A helical minibinder against elongation factor P-like protein

The starting design was a 63-residue minibinder that laid two helices across a set of strands and neighbouring loops on its target, elongation factor P-like protein. All structures and outcomes described here were predicted by computation, and none was measured in an experiment.

Target sequence: MKASEMKKGSIVEYNNGTYQIRDIQRSSPQGRGGNVRFRFVMYSVPGGSKLEASFDADEMLTAVELLRREASFSYKDGEAFVFLDEEDYTLYTLEAEAIGDNAGYISEGLSGCYVQLIDASPVALQLPQHVVLEVVDTPPELKGGTATKRPKPAKLITGIEVMVPEYITTGERILVNTTTGAFGGRAS

Starting binder: QLSPKERFKILHYELRQQAKKAKAAEEEGDPEAAAASAARRRILEEQLEQAQAELKEEKEEEQ

Predicted complex (target, then binder):
Amino acid sequence: MKASEMKKGSIVEYNNGTYQIRDIQRSSPQGRGGNVRFRFVMYSVPGGSKLEASFDADEMLTAVELLRREASFSYKDGEAFVFLDEEDYTLYTLEAEAIGDNAGYISEGLSGCYVQLIDASPVALQLPQHVVLEVVDTPPELKGGTATKRPKPAKLITGIEVMVPEYITTGERILVNTTTGAFGGRAS
Amino acid sequence: QLSPKERFKILHYELRQQAKKAKAAEEEGDPEAAAASAARRRILEEQLEQAQAELKEEKEEEQ
Repeated sequence: MKASEMKKGSIVEYNNGTYQIRDIQRSSPQGRGGNVRFRFVMYSVPGGSKLEASFDADEMLTAVELLRREASFSYKDGEAFVFLDEEDYTLYTLEAEAIGDNAGYISEGLSGCYVQLIDASPVALQLPQHVVLEVVDTPPELKGGTATKRPKPAKLITGIEVMVPEYITTGERILVNTTTGAFGGRAS
Repeated sequence: QLSPKERFKILHYELRQQAKKAKAAEEEGDPEAAAASAARRRILEEQLEQAQAELKEEKEEEQ
């Protein structure tokens, strides 16, 4: 695939790495006979390391497709997380490095995730916007007065902590926003 | 007789339960229970792979 045909979001293999293009800067050289050049700002997948590289417009690059498969959490295998493909029942193993900070949102019953594949290899996890997590410890509600509506900490079954309203009690299931880490309401 | 999909679901459930038992055995410091759990998990994984192959063959035949 020619460099001139690449778009923001395209995935390329370059220098034994896989990168997603985030920005494209086109330039024309002065004078006759020069090729248009493209400068890509791109980030490794996974890992997110920044790389900038320039190519002539007609330079051939290896484009790869990012596939997304709907999956549910199955179990942990040591530090790795195993996900079940909901359509074909393939099991995908994602190592702790590929999961990263998402680990705190993964618990039994999690569905609506997407496993991202490059050349049939699982490389990343996309969480749903909200997940349901059980509160395993939070201070009891203090009733009475108008001065008691302060948020309080709640420890969740996955070990992370979220600030919740006073009315939330230990044993409740709550919605947590996976982007912000914030309380999103009661789940049941 | 169970269908391949039903067999997959049963084996998958058992595998998840075995992973929980292995974690509990490690936390209690029980190496014999951890080893037994790991051995059982390997058997279940092999059986699950067989069930997955049967499901993929069914899907291909339906197309």

On the binder's first helix, Lys5 and Phe8 met the target's Tyr89, with Phe8 also touching Leu84. His12 and Arg16 hydrogen-bonded to target Ser74, while Leu15, Arg16 and Ala19 gathered around Tyr75. Arg16 and Lys20 formed salt bridges with the target's Glu108.

On the second helix, Arg41 paired with target Asp77, Leu55 rested on Tyr89, and Gln52 and Lys59 hydrogen-bonded to the backbones of Tyr89 and Glu87, respectively. Each step below altered the binder and was compared with the baseline, the best design up to that point.

Step 1. F8I changed the first-helix phenylalanine that lay against the target's Leu84 and Tyr89. Relative to the baseline, the variant was predicted to bind far worse, and it was dropped. It could not be placed on the target with any confidence. Isoleucine is also hydrophobic, but it is shorter and branches near the backbone, so it probably could not replace a flat ring spanning both target side chains.

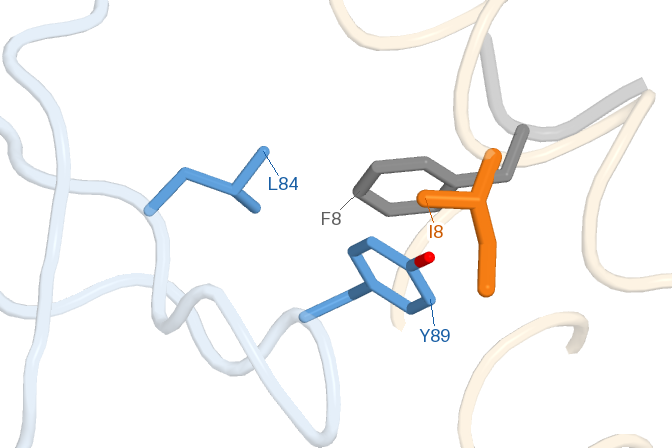
F8I beside target Leu84 and Tyr89, with the old side chain in gray, the new one in orange and the target's residues in blue. These views use one predicted model apiece and draw its polar contacts as dashes; some don't hold up in repeat predictions, and the text doesn't count them.

Step 2. K5L+L55I changed a residue on each helix. Both had touched the target's Tyr89, and Lys5 had also hydrogen-bonded to it. When introduced together, the changes improved predicted binding, and the variant became the baseline. Leu5 and Ile55 both packed against Tyr89, although the hydrogen bond was gone. A better nonpolar fit around the ring may have outweighed that loss, but neither change could be credited separately.

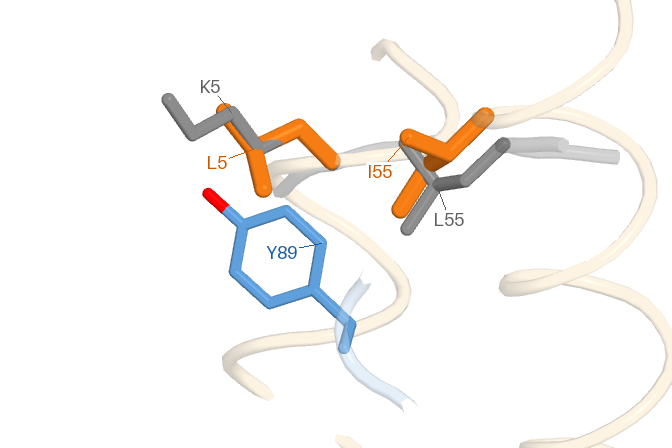
K5L+L55I with the target's Tyr89.

Step 3. E57A shortened a second-helix glutamate that had no lasting contact with the target. The variant behaved in the model as a binder roughly equivalent to the baseline and was not kept. Ala57 likewise stayed clear of the target, which probably explained the indifference. Elsewhere, binder Arg16 lost its packing against Ser74 and Tyr75, with no evident net cost.

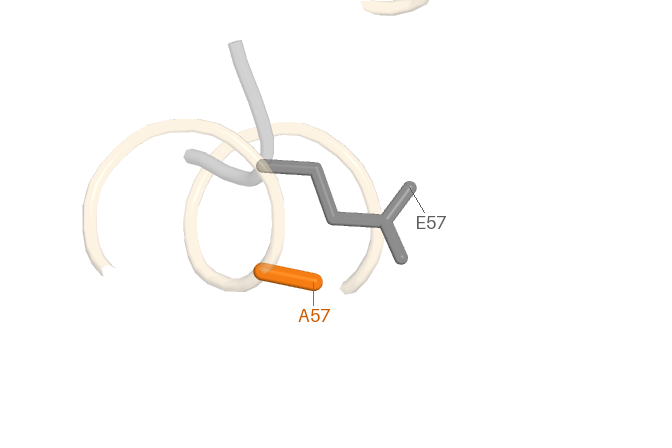
E57A, with no target residue near enough to be drawn.

Step 4. E45L replaced a second-helix glutamate that just grazed the target's Tyr75. Put simply, the change was expected to make the binder stick more tightly, and it was carried forward. Leu45 brushed both Tyr75 and Leu91. These contacts were light, so the gain may have come as much from removing a charge beside a hydrophobic patch as from new packing.

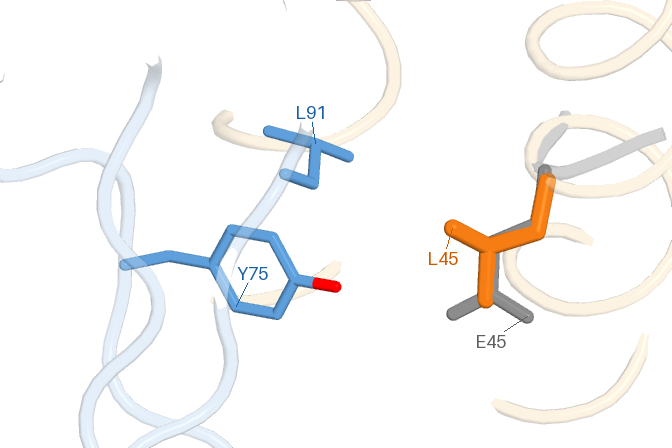
E45L with the target's Tyr75 and Leu91.

Step 5. H12L replaced the first-helix histidine that hydrogen-bonded to the target's Ser74. With the change introduced, computed affinity held about steady, and the baseline kept its histidine. Leu12 gave up the hydrogen bond and settled against Tyr75 and Leu91, while binder Arg16 no longer packed against Ser74. Hydrophobic contact had apparently made up for the lost polar one.

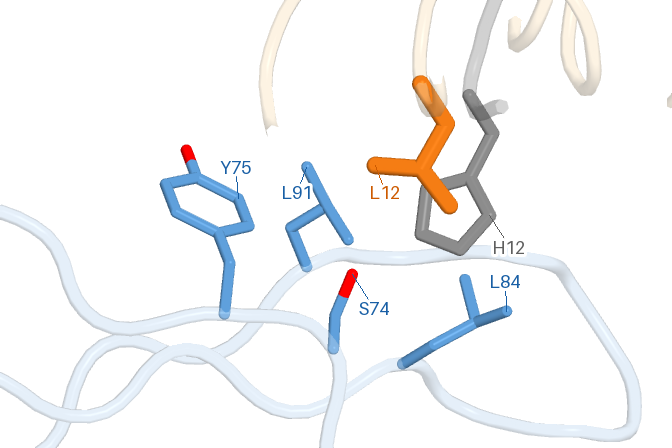
H12L with the target's Ser74, Tyr75, Leu84 and Leu91.

Step 6. R16H changed the first-helix arginine that lay along the target's Ser74 and Tyr75. Binding was modelled for the variant and suffered greatly, so Arg16 stayed. No reliable bound arrangement emerged. Histidine is shorter, less flexible and mostly uncharged, and it probably could neither follow arginine's path along the strand nor complement the nearby acidic Glu108.

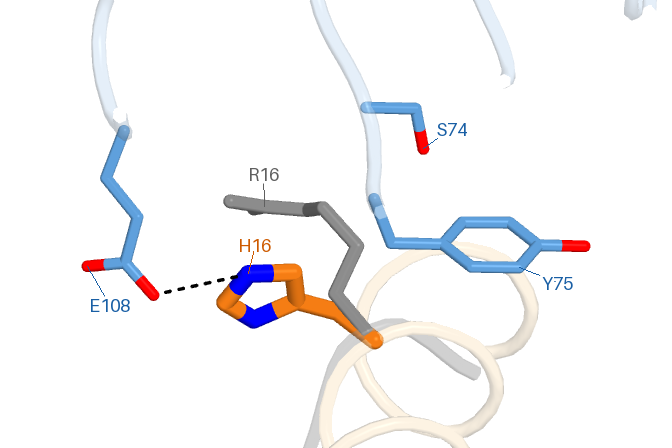
R16H with the target's Ser74, Tyr75 and Glu108.

Step 7. L15F enlarged a first-helix leucine that rested on the target's Tyr75. Compared with the baseline, the variant was predicted to bind much more weakly and was set aside. The model found no convincing way to dock it. Aromatic rings can pack well together, but this space may have been too tight for a rigid phenyl ring.

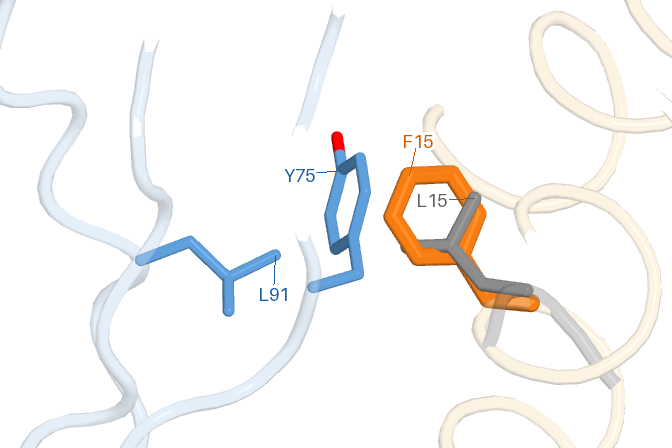
L15F with the target's Tyr75 and Leu91.

Step 8. R16E+A19P changed two residues on the first helix. Arg16 had touched the target's Ser74 and Tyr75, and Ala19 had sat against Tyr75. In this binder the pair severely impaired predicted binding and was not retained. Glu16 touched and hydrogen-bonded to Ser74 but no longer packed against Tyr75, while Pro19 kept its contact with that ring. Glutamate may have been repelled by target Glu108, and proline, which lacks a backbone amide hydrogen, may have strained the helix. Their contributions could not be separated.

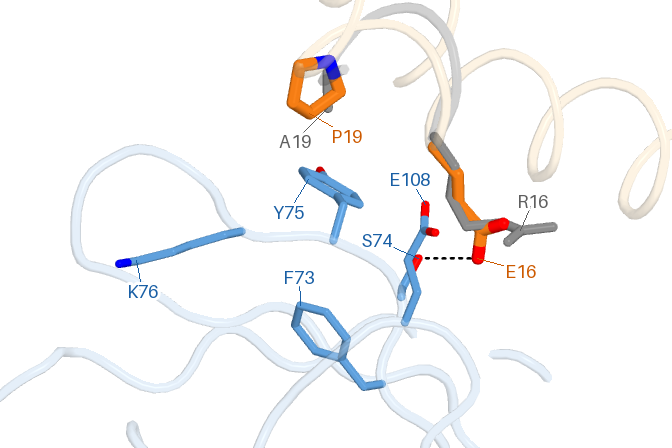
R16E+A19P with the target's Phe73, Ser74, Tyr75, Lys76 and Glu108.

Step 9. L5Q put a polar side chain in place of the first-helix leucine that leaned on the target's Tyr89. The variant behaved computationally as a weaker binder, and Leu5 remained. Gln5 made no persistent contact with the target. Both lysine and leucine had packed against the ring, which suggested that the position needed enough hydrocarbon surface to do so.

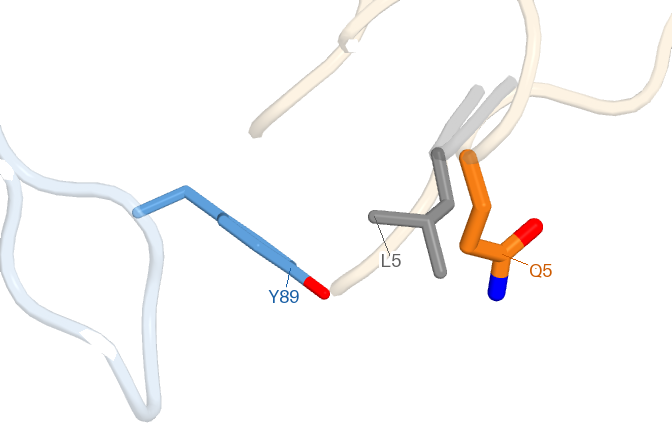
L5Q with the target's Tyr89.

Step 10. H12N changed the histidine whose hydrogen bond went to the target's Ser74. In plain terms, the binder was expected to stick far less tightly, and the change was discarded. Its placement on the target became uncertain. Since leucine had been tolerated, losing the hydrogen bond seemed an insufficient explanation. Asparagine was perhaps too short to reach Ser74 and too polar to compensate by packing as leucine had.

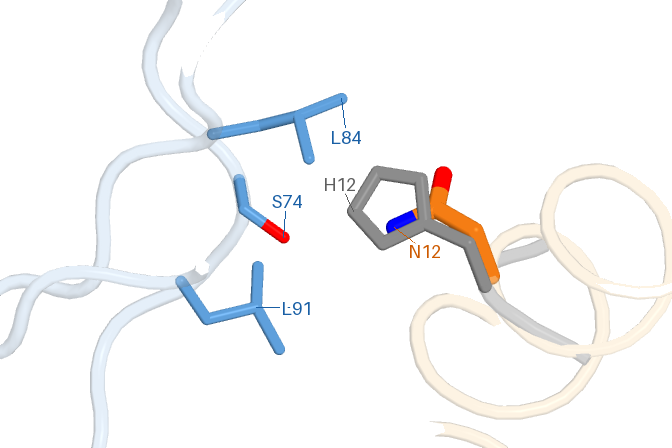
H12N, laid onto the earlier design's pose, with the target's Ser74, Leu84 and Leu91.

Step 11. K23M replaced a first-helix lysine that had no regular partner on the target. With methionine in place, predicted affinity rose, and the variant became the baseline. Met23 made only glancing contact with the target's Lys76, too little to explain the gain by itself. Removing a positive charge near that lysine may have relieved some repulsion.

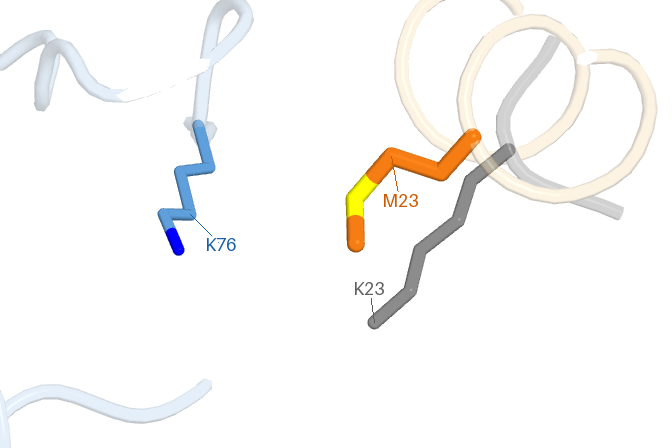
K23M with the target's Lys76.

Step 12. F8I+H12Q changed both the phenylalanine that touched the target's Leu84 and Tyr89 and the histidine bonded to Ser74. When evaluated, the combination badly hurt modelled binding and was left behind. No dependable complex was obtained. F8I alone had done similar damage in the starting design and could have accounted for this result, so the effect of glutamine at position 12 remained unknown.

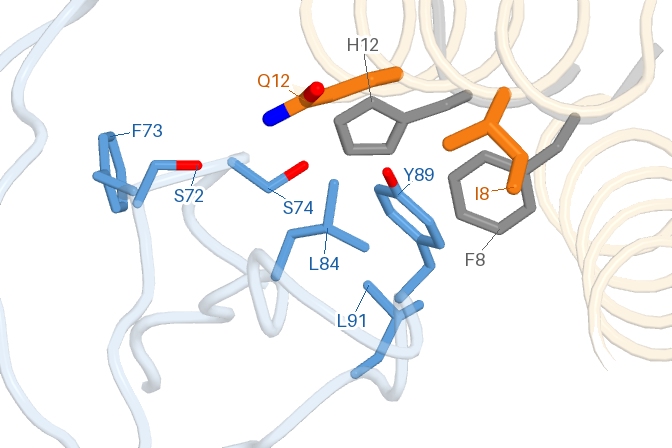
F8I+H12Q with target residues including Ser74, Leu84, Tyr89 and Leu91.

Step 13. K56L replaced a second-helix lysine that did not consistently reach the target. Relative to the baseline, the variant was predicted to bind better, and it was adopted. Leu56 packed against Asp88 in a target loop, while binder Gln52 lost its hydrogen bond to the Tyr89 backbone. A lysine might seem the natural partner for an aspartate, but this one had formed no stable salt bridge. Leucine probably helped by supplying close contact where there had been little.

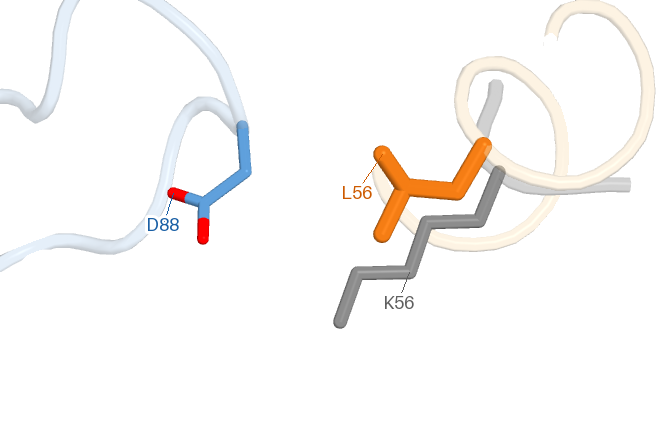
K56L with the target's Asp88.

Step 14. L45F enlarged the second-helix leucine that lightly touched the target's Tyr75 and Leu91. When introduced into the baseline, it impaired computed binding, and Leu45 was retained. Phe45 packed against Leu91 but no longer brushed Tyr75. Leucine had now outperformed both glutamate and phenylalanine, suggesting a site suited to a nonpolar side chain of moderate size.

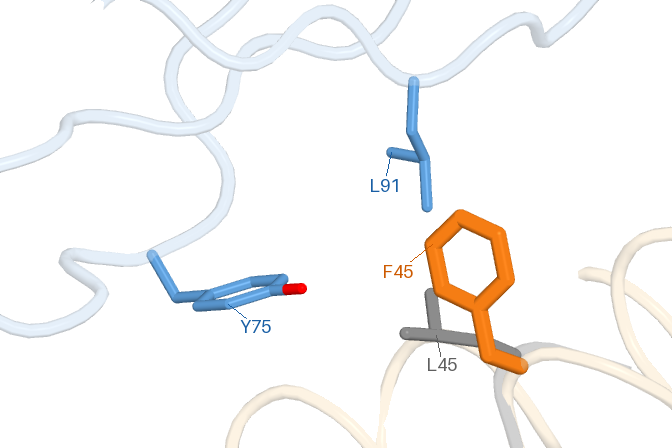
L45F with the target's Tyr75 and Leu91.

Step 15. Q52R changed a second-helix glutamine that by then touched the target's Tyr89 and hydrogen-bonded to Thr90 and the Asp88 backbone. The variant behaved in the prediction much like the baseline and was not carried forward. Arg52 preserved these interactions, adding a salt bridge to Asp88 and packing against Thr90. The cost of stripping water from the charges and ordering a long side chain may have cancelled the benefit.

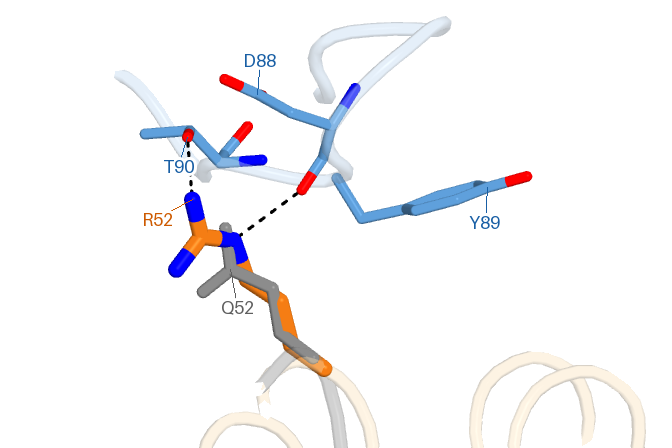
Q52R with the target's Asp88, Tyr89 and Thr90.

The best design overall came from step 13 and carried K5L+K23M+E45L+L55I+K56L. It was predicted to bind far better than the starting design, and its interface was modelled with confidence.

Final binder: QLSPLERFKILHYELRQQAKKAMAAEEEGDPEAAAASAARRRILLEQLEQAQAEILEEKEEEQ

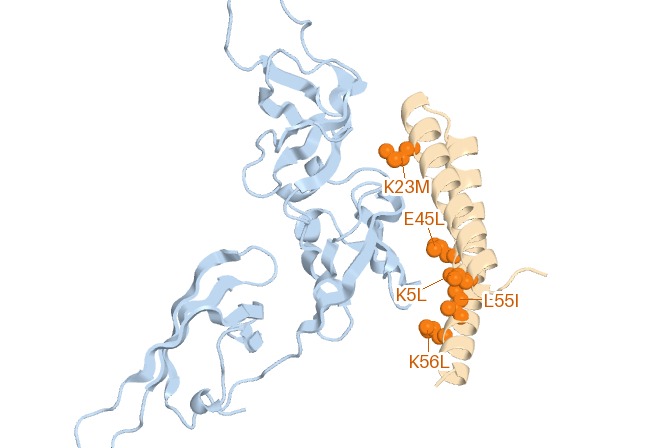
The whole final complex, with the target in pale blue, the binder in pale orange and the side chains that differ from the start as orange spheres.

The predictions favored a binder fitted closely around the target's Tyr75 and Tyr89. At Tyr89, they preferred the ring of binder Phe8, which also reached Leu84, accompanied by Leu5 and Ile55. At Tyr75, they favored Leu15 and the long, basic Arg16, with Ala19 alongside. Position 12 accepted either histidine bonding to Ser74 or leucine packing against Tyr75 and Leu91.

Around this core, the predictions favored medium-sized nonpolar residues over the original charged ones at binder positions 23, 45 and 56. Glutamine served as well as arginine at 52. The best design also kept Arg16 and Lys20 paired with target Glu108, Arg41 with Asp77, and Lys59 with the Glu87 backbone, although positions 20, 41 and 59 were never varied.

The choices to avoid, by these predictions, were isoleucine at 8, phenylalanine at 15 or 45, glutamine at 5, asparagine at 12, histidine at 16, and glutamate at 16 combined with proline at 19. Overall, the modelled target rewarded side chains of the right size and shape more than added bulk or an extra salt bridge.